Engineer: The target is an rRNA small subunit methyltransferase F RNA-binding PUA-like domain-containing protein from a Candidatus Woesearchaeota archaeon, possibly just one domain. Its site spans helices, strands and loops.

Target: MIIKNAEVLNSKKIKQILKILQNQWGYPEKFDYGFLQKENDIFLVTKDIDKIDLNEVNVNSLGLYFGELRHEQLRLSIEGSQIIGKKASKNVISLNDEQLQQWLKGDNITLTTSAENNSFVLIKNNKDFFGCGRIKDGLLLNFVPKSRRMSISRI

Starting 90-residue minibinder: SERRRELYRRIREAAREFRRENGGELSPDQLIELFARLMALGADLDPDEDIEISIFQSQETGDLIVIVIVVDRDTGEELDSEQFEVRRDQ

Co-folded model of the target and the binder:
Amino acid sequence: MIIKNAEVLNSKKIKQILKILQNQWGYPEKFDYGFLQKENDIFLVTKDIDKIDLNEVNVNSLGLYFGELRHEQLRLSIEGSQIIGKKASKNVISLNDEQLQQWLKGDNITLTTSAENNSFVLIKNNKDFFGCGRIKDGLLLNFVPKSRRMSISRI
Amino acid sequence: SERRRELYRRIREAAREFRRENGGELSPDQLIELFARLMALGADLDPDEDIEISIFQSQETGDLIVIVIVVDRDTGEELDSEQFEVRRDQ
Repeated sequence: MIIKNAEVLNSKKIKQILKILQNQWGYPEKFDYGFLQKENDIFLVTKDIDKIDLNEVNVNSLGLYFGELRHEQLRLSIEGSQIIGKKASKNVISLNDEQLQQWLKGDNITLTTSAENNSFVLIKNNKDFFGCGRIKDGLLLNFVPKSRRMSISRI
Repeated sequence: SERRRELYRRIREAAREFRRENGGELSPDQLIELFARLMALGADLDPDEDIEISIFQSQETGDLIVIVIVVDRDTGEELDSEQFEVRRDQ
């Protein structure tokens, strides 16, 4: 399927994404990857993507779903959170195994956190990251889409 | 559907082969390449269907969890899904 409204992001737009990642999660590094944007959806692609005619290729077949960009805020996919979480310095919430099981079922989580109200947070359990949520009034809102919720055998 | 079950089997086998070809923890570039290989297998579905794929690599074990979602091409509605694990040491 050819997607006519997909865009390979230029260096200016990539810098905007990197600034948002720095603001939301303290992520310090520049990427060696490319980004495609289709509407609000951001996909991570190879740097050689500029050599491909996007009018002839289905963009969903070229890259990993990274997250959703709305109003200059990012909601990362699980895949995006795995990449960004490794070097995140703030707004990371650790869940225990019981809370993680609830999270992976799509539940919101009641918890106490030092993260500021309305902040976007990455969800961590042990070394792994499981997407993104938002803190609101003592509740961790679950932004993991229903279709992308995984089952983990160890839990 | 028999076509979907065969697709899931082929995707699982392709992911296992990729894992065998690429030792160690997969880099984001390798995950993008794996993604592209798995997506290409979706061409065997009915003309009104597409797939979406998620790939999760555990940093604790190096194992992959792959989610394959069959969607209606026109509406994007999920029609079916399958999840499987590909062990690093297999």

Analyst: All structures and outcomes here are computed, not measured. Each binder mutant is compared with the reference, the best design so far.

Engineer: What about S54D/F56M/Q59D? S54 hydrogen-bonds to target E79 and R148, F56 nestles among target I78, Q82, D128, F130 and M150, and Q59 meets target Q82, K86 and D128.

Analyst: Predicted binding is far weaker, with no reliable pose. The added acids may repel target E79 and D128, though no swap is isolated.

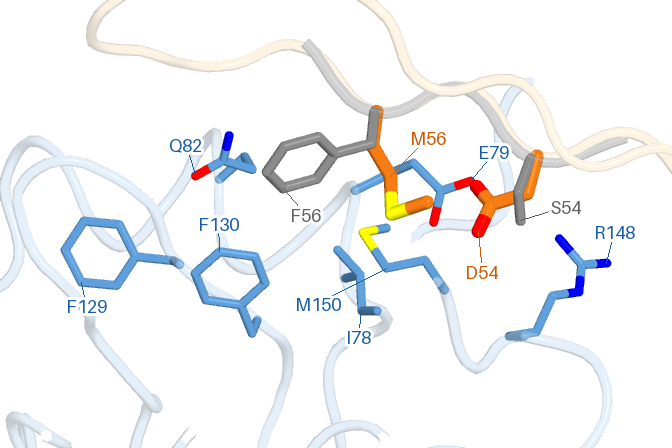
F56M and S54D overlaid on the earlier pose near target E79, F130 and R148, with old side chains gray, new ones orange and target residues blue. In every panel, a dashed line is a polar contact in that particular model; some don't hold up in repeat predictions, and the text doesn't count them.

Engineer: And E25R? This loop glutamate forms a salt bridge with target K86.

Analyst: It comes out far behind in the prediction. No dependable pose emerges, plausibly because attraction becomes repulsion.

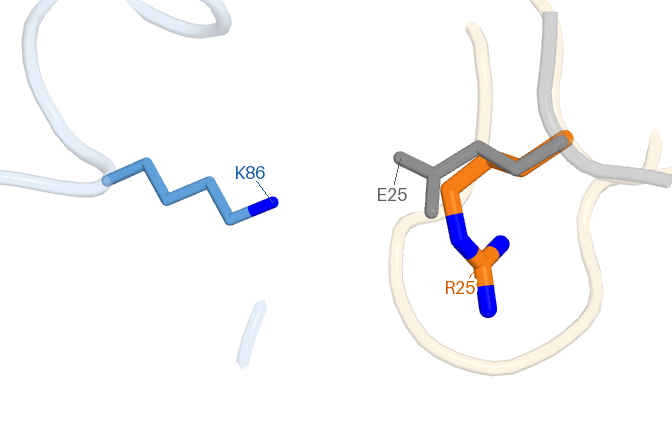
E25R beside target K86.

Engineer: F56M alone, replacing the first strand's ring against target I78, F130 and M150?

Analyst: That is predicted to destabilize the complex. Methionine loses target I78, suggesting it fills the space less well.

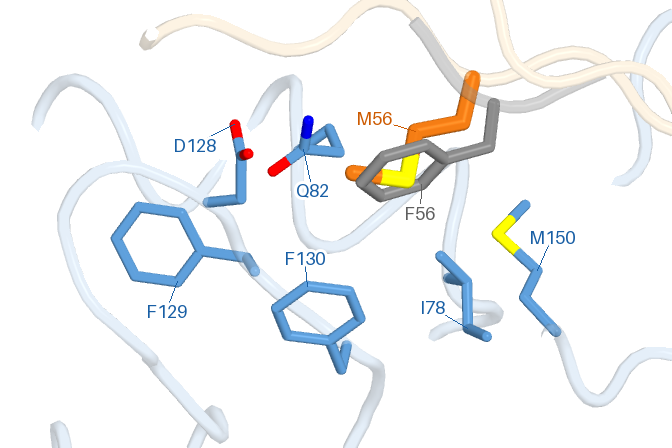
F56M among target I78, F130 and M150.

Engineer: E52D shortens the first-strand acid paired with target R148.

Analyst: Predicted binding is about the same. The salt bridge survives, so either length seems adequate.

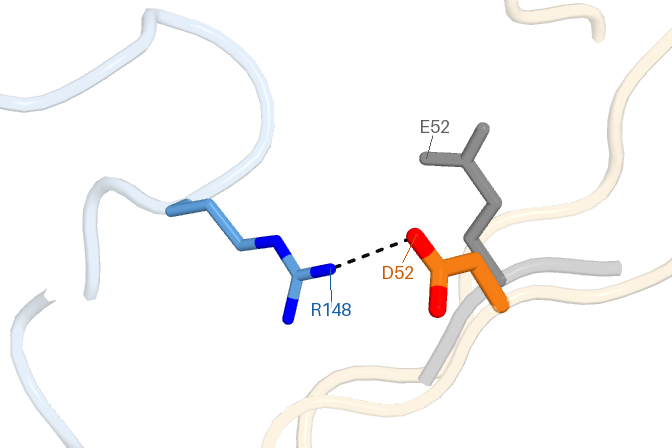
E52D beside target R148.

Engineer: Q59E? This loop glutamine hydrogen-bonds to target Q82 and touches target K86.

Analyst: The mutant falls behind in the prediction. Glutamate pairs with target K86 and touches K127 but loses the Q82 bond. Nearby target D128 may disfavor the charge.

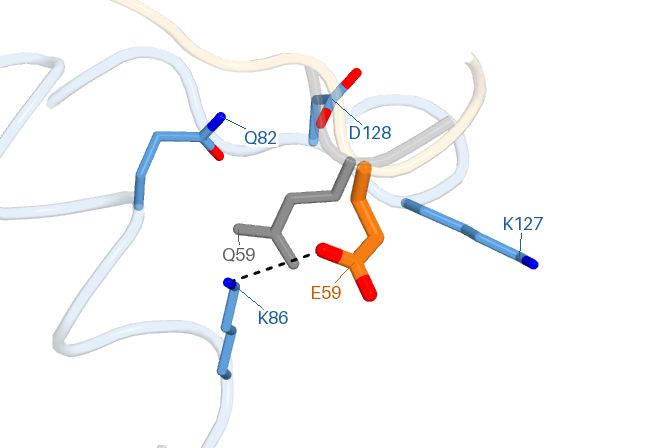
Q59E near target Q82, K86 and D128.

Engineer: F35N, in the second helix? The ring lies against target S61, G63 and L64.

Analyst: Predicted binding is far stronger, making this the reference. Asparagine hydrogen-bonds to the target backbone at N60 and G63 while still touching L64, and binder L31 and I32 gain contacts. Exposed backbone probably suits a small amide better than a ring.

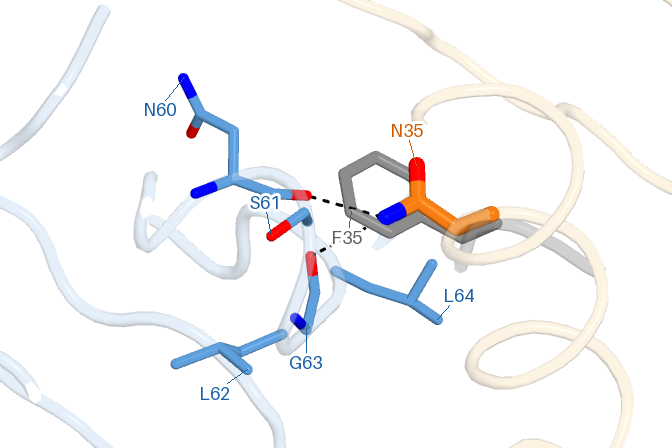
F35N beside target N60, G63 and L64.

Engineer: D44A/S54T/Q59E? Helical D44 has no steady contact, S54 meets target E79 and R148, and Q59 now meets target K86, K127 and D128.

Analyst: The prediction is essentially level. Threonine touches target I78 and E79 and bonds to R148, glutamate pairs with target K86, and alanine stays uninvolved. Gains and losses may cancel.

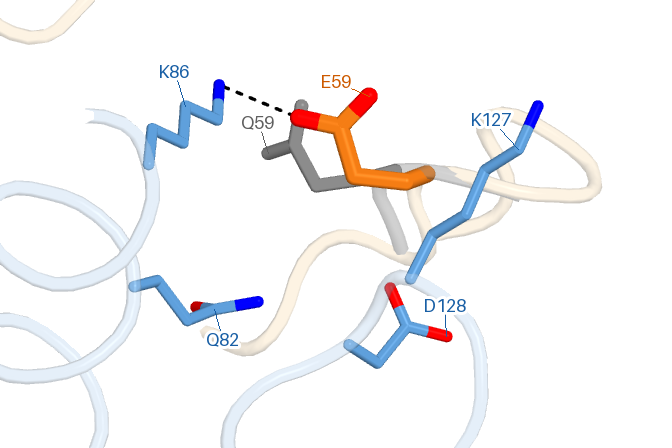
Q59E near target K86, K127 and D128.

Engineer: M39Y/F56L/S58A? M39 rests on target N60 and S61, F56 occupies its hydrophobic patch, and S58 hydrogen-bonds to target D128.

Analyst: Together they weaken predicted binding. Tyrosine keeps methionine's partners, but leucine retains only target I78 and M150, and alanine cannot make serine's bond. Binder E52's salt bridge also goes; any of these losses could contribute.

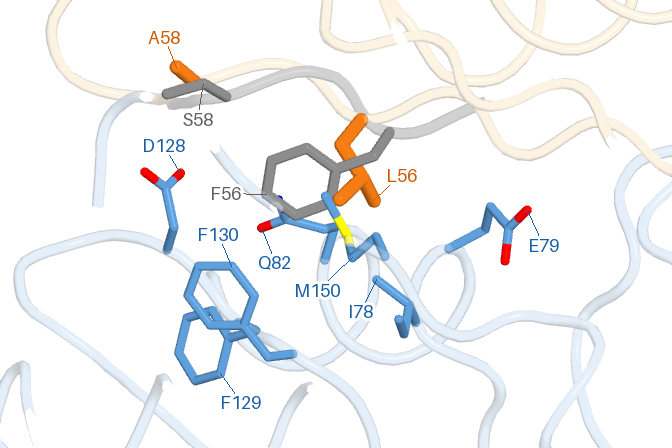
F56L and S58A near target I78, D128 and F130.

Engineer: What does M39E do at that helical contact with target N60 and S61?

Analyst: It is predicted to destabilize the complex. Glutamate keeps both neighbors, so contacts explain little; partly burying an unpaired charge may be costly.

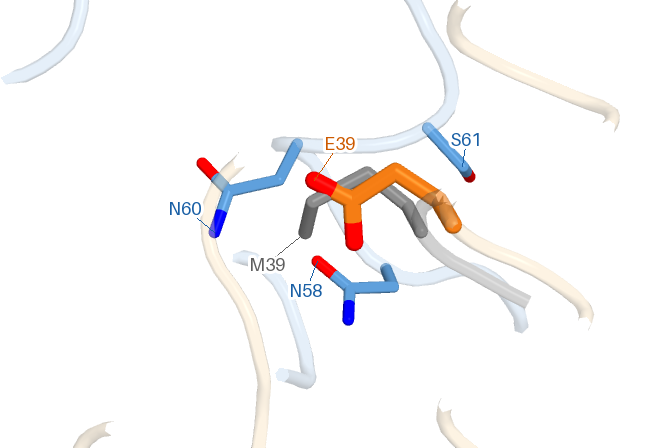
M39E beside target N60 and S61.

Engineer: L31R? This second-helix leucine touches target L64.

Analyst: It comes out ahead in the prediction and joins F35N in the reference. Arginine keeps target L64, reaches I83 and hydrogen-bonds to Q82. Its long stem probably preserves packing while its tip finds a polar partner.

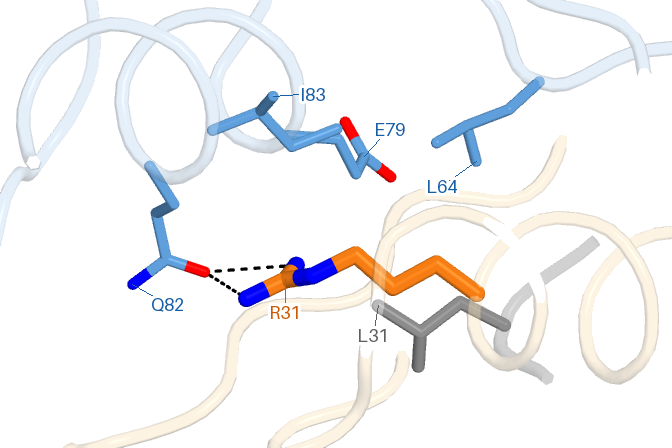
L31R among target L64, Q82 and I83.

Engineer: P28I, earlier in that helix, where proline meets target Y33 and I83?

Analyst: Predicted binding hardly changes. Isoleucine adds target L44, and binder D29 and I32 gain interactions with target Y33, apparently without net benefit.

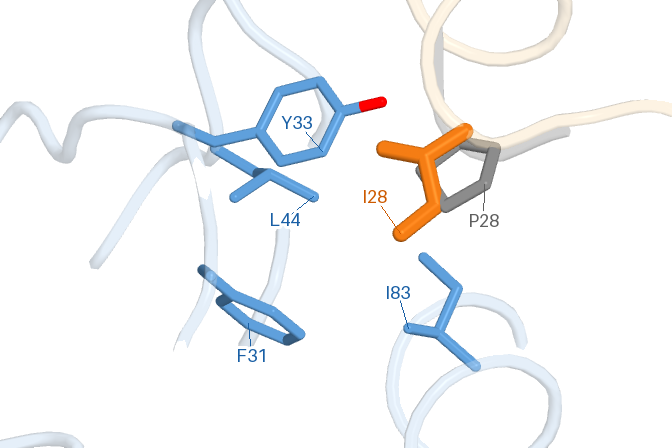
P28I near target Y33, L44 and I83.

Engineer: S81K? This third-strand serine has no lasting target contact.

Analyst: The mutant roughly ties in the prediction. Lysine bonds to the target backbone at S147 and R149, perhaps only repaying the cost of restraining a flexible side chain.

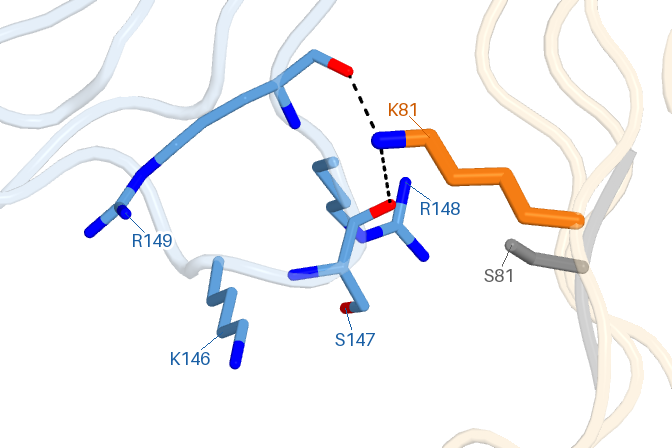
S81K near target S147 and R149.

Engineer: I69K, on the second strand, where isoleucine leans on target S147 and R148?

Analyst: Predicted binding is weaker. Lysine bonds to target S147's backbone but leaves R148, and binder S58 and E60 lose hydrogen bonds. Positive charge may sit poorly beside this basic target loop.

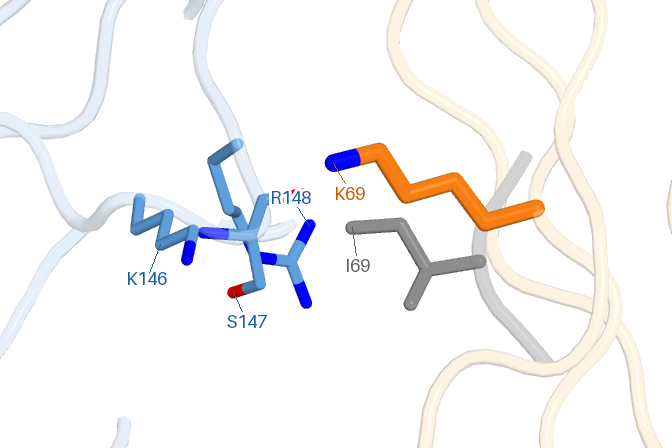
I69K beside target K146, S147 and R148.

Engineer: E25Q/F56I/Q57L? E25 pairs with target K86, F56 fills its patch, and Q57's backbone bonds to target Q82.

Analyst: These are predicted to destabilize the complex greatly. The backbone bond persists, but the salt bridge becomes a hydrogen bond and isoleucine loses target D128 and F130. Both changes plausibly matter, though their shares are unknown.

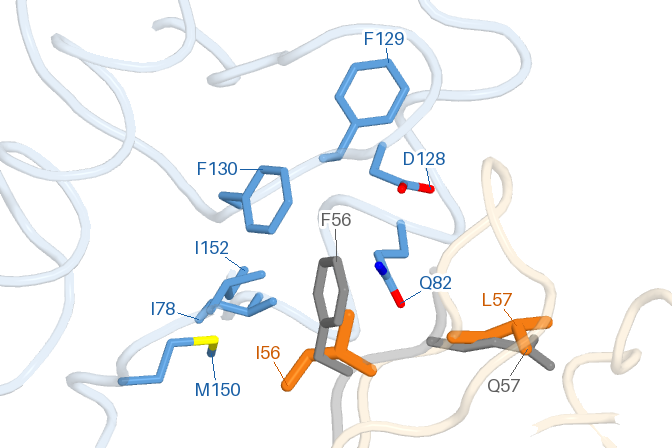
F56I and Q57L near target Q82, F130 and M150.

Engineer: D29H? This second-helix aspartate lies against target Y33.

Analyst: There is little change in predicted binding. Histidine keeps that contact and adds a hydrogen bond, which may merely replace one with water.

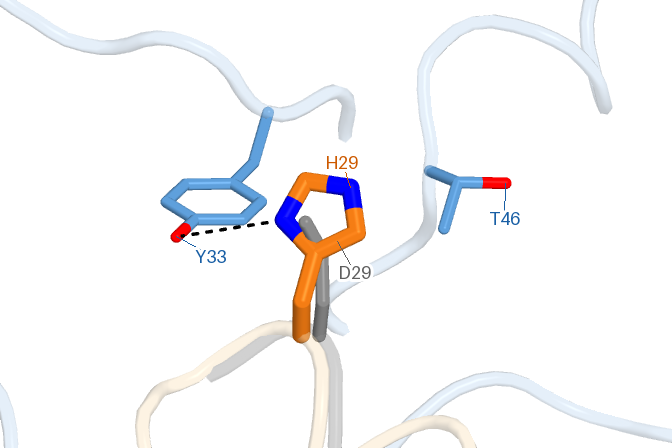
D29H near target Y33 and T46.

Engineer: P28I/I32L/I69A? P28 touches target Y33 and I83, helical I32 touches target L44, V45 and T46, and I69 touches target S147 and R148.

Analyst: The combination is predicted to stabilize the complex and becomes the reference. Binder I28 keeps proline's partners, L32 adds target Y33, and the alanine retains only target S147. Binder D29, E52 and S54 gain hydrogen bonds. The helix and sheet may settle better, but no single swap earns the credit; P28I alone is neutral.

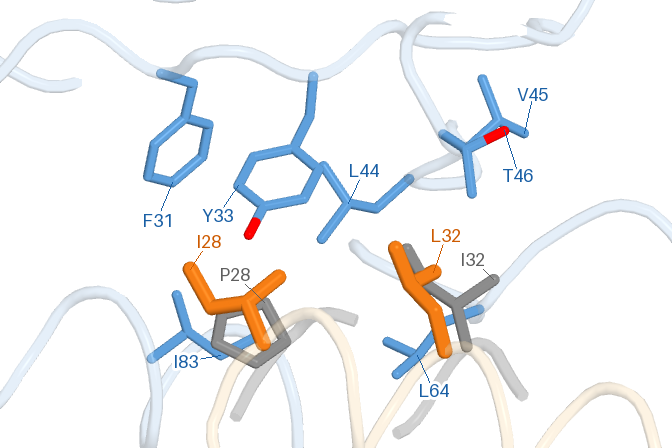
I32L and P28I among target Y33, L44 and I83.

Engineer: Which design is best overall?

Analyst: That one, carrying P28I/L31R/I32L/F35N/I69A. It has a confidently modelled interface and far stronger predicted binding than the start.

Final sequence: SERRRELYRRIREAAREFRRENGGELSIDQRLELNARLMALGADLDPDEDIEISIFQSQETGDLIVIVAVVDRDTGEELDSEQFEVRRDQ

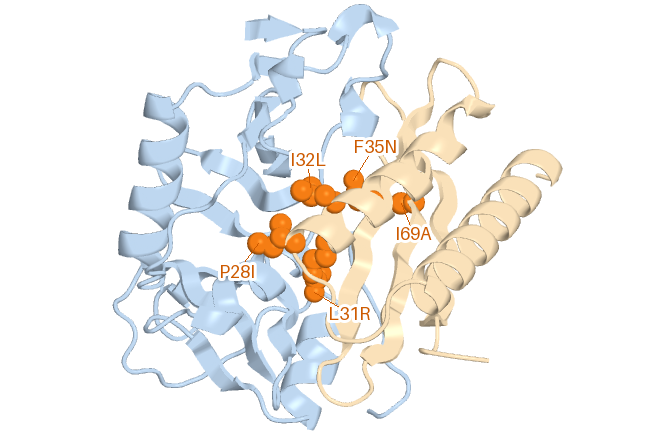
The final complex, with the target pale blue, the binder pale orange and side chains changed from the start as orange spheres.

Engineer: What does this target want from a binder?

Analyst: The predictions favor a first strand whose backbone bonds to target E79, Q82 and R148, with binder F56 against target I78, F130 and M150. They favor acids at binder 25 and 52, facing target K86 and R148.

On the helix, they favor asparagine at binder 35 for the target backbone, arginine at binder 31 for target Q82, and hydrophobic side chains at binder 28 and 32 around target Y33. Alanine at binder 69 is accommodated, at least in combination.

On the binder, they discourage replacing F56 with methionine or, judging from combined swaps, branched side chains, as well as positive charge at 25 or 69 and a lone glutamate swap at 39 or 59. Extra hydrogen bonds from 29 or 81 alone bring no clear predicted gain.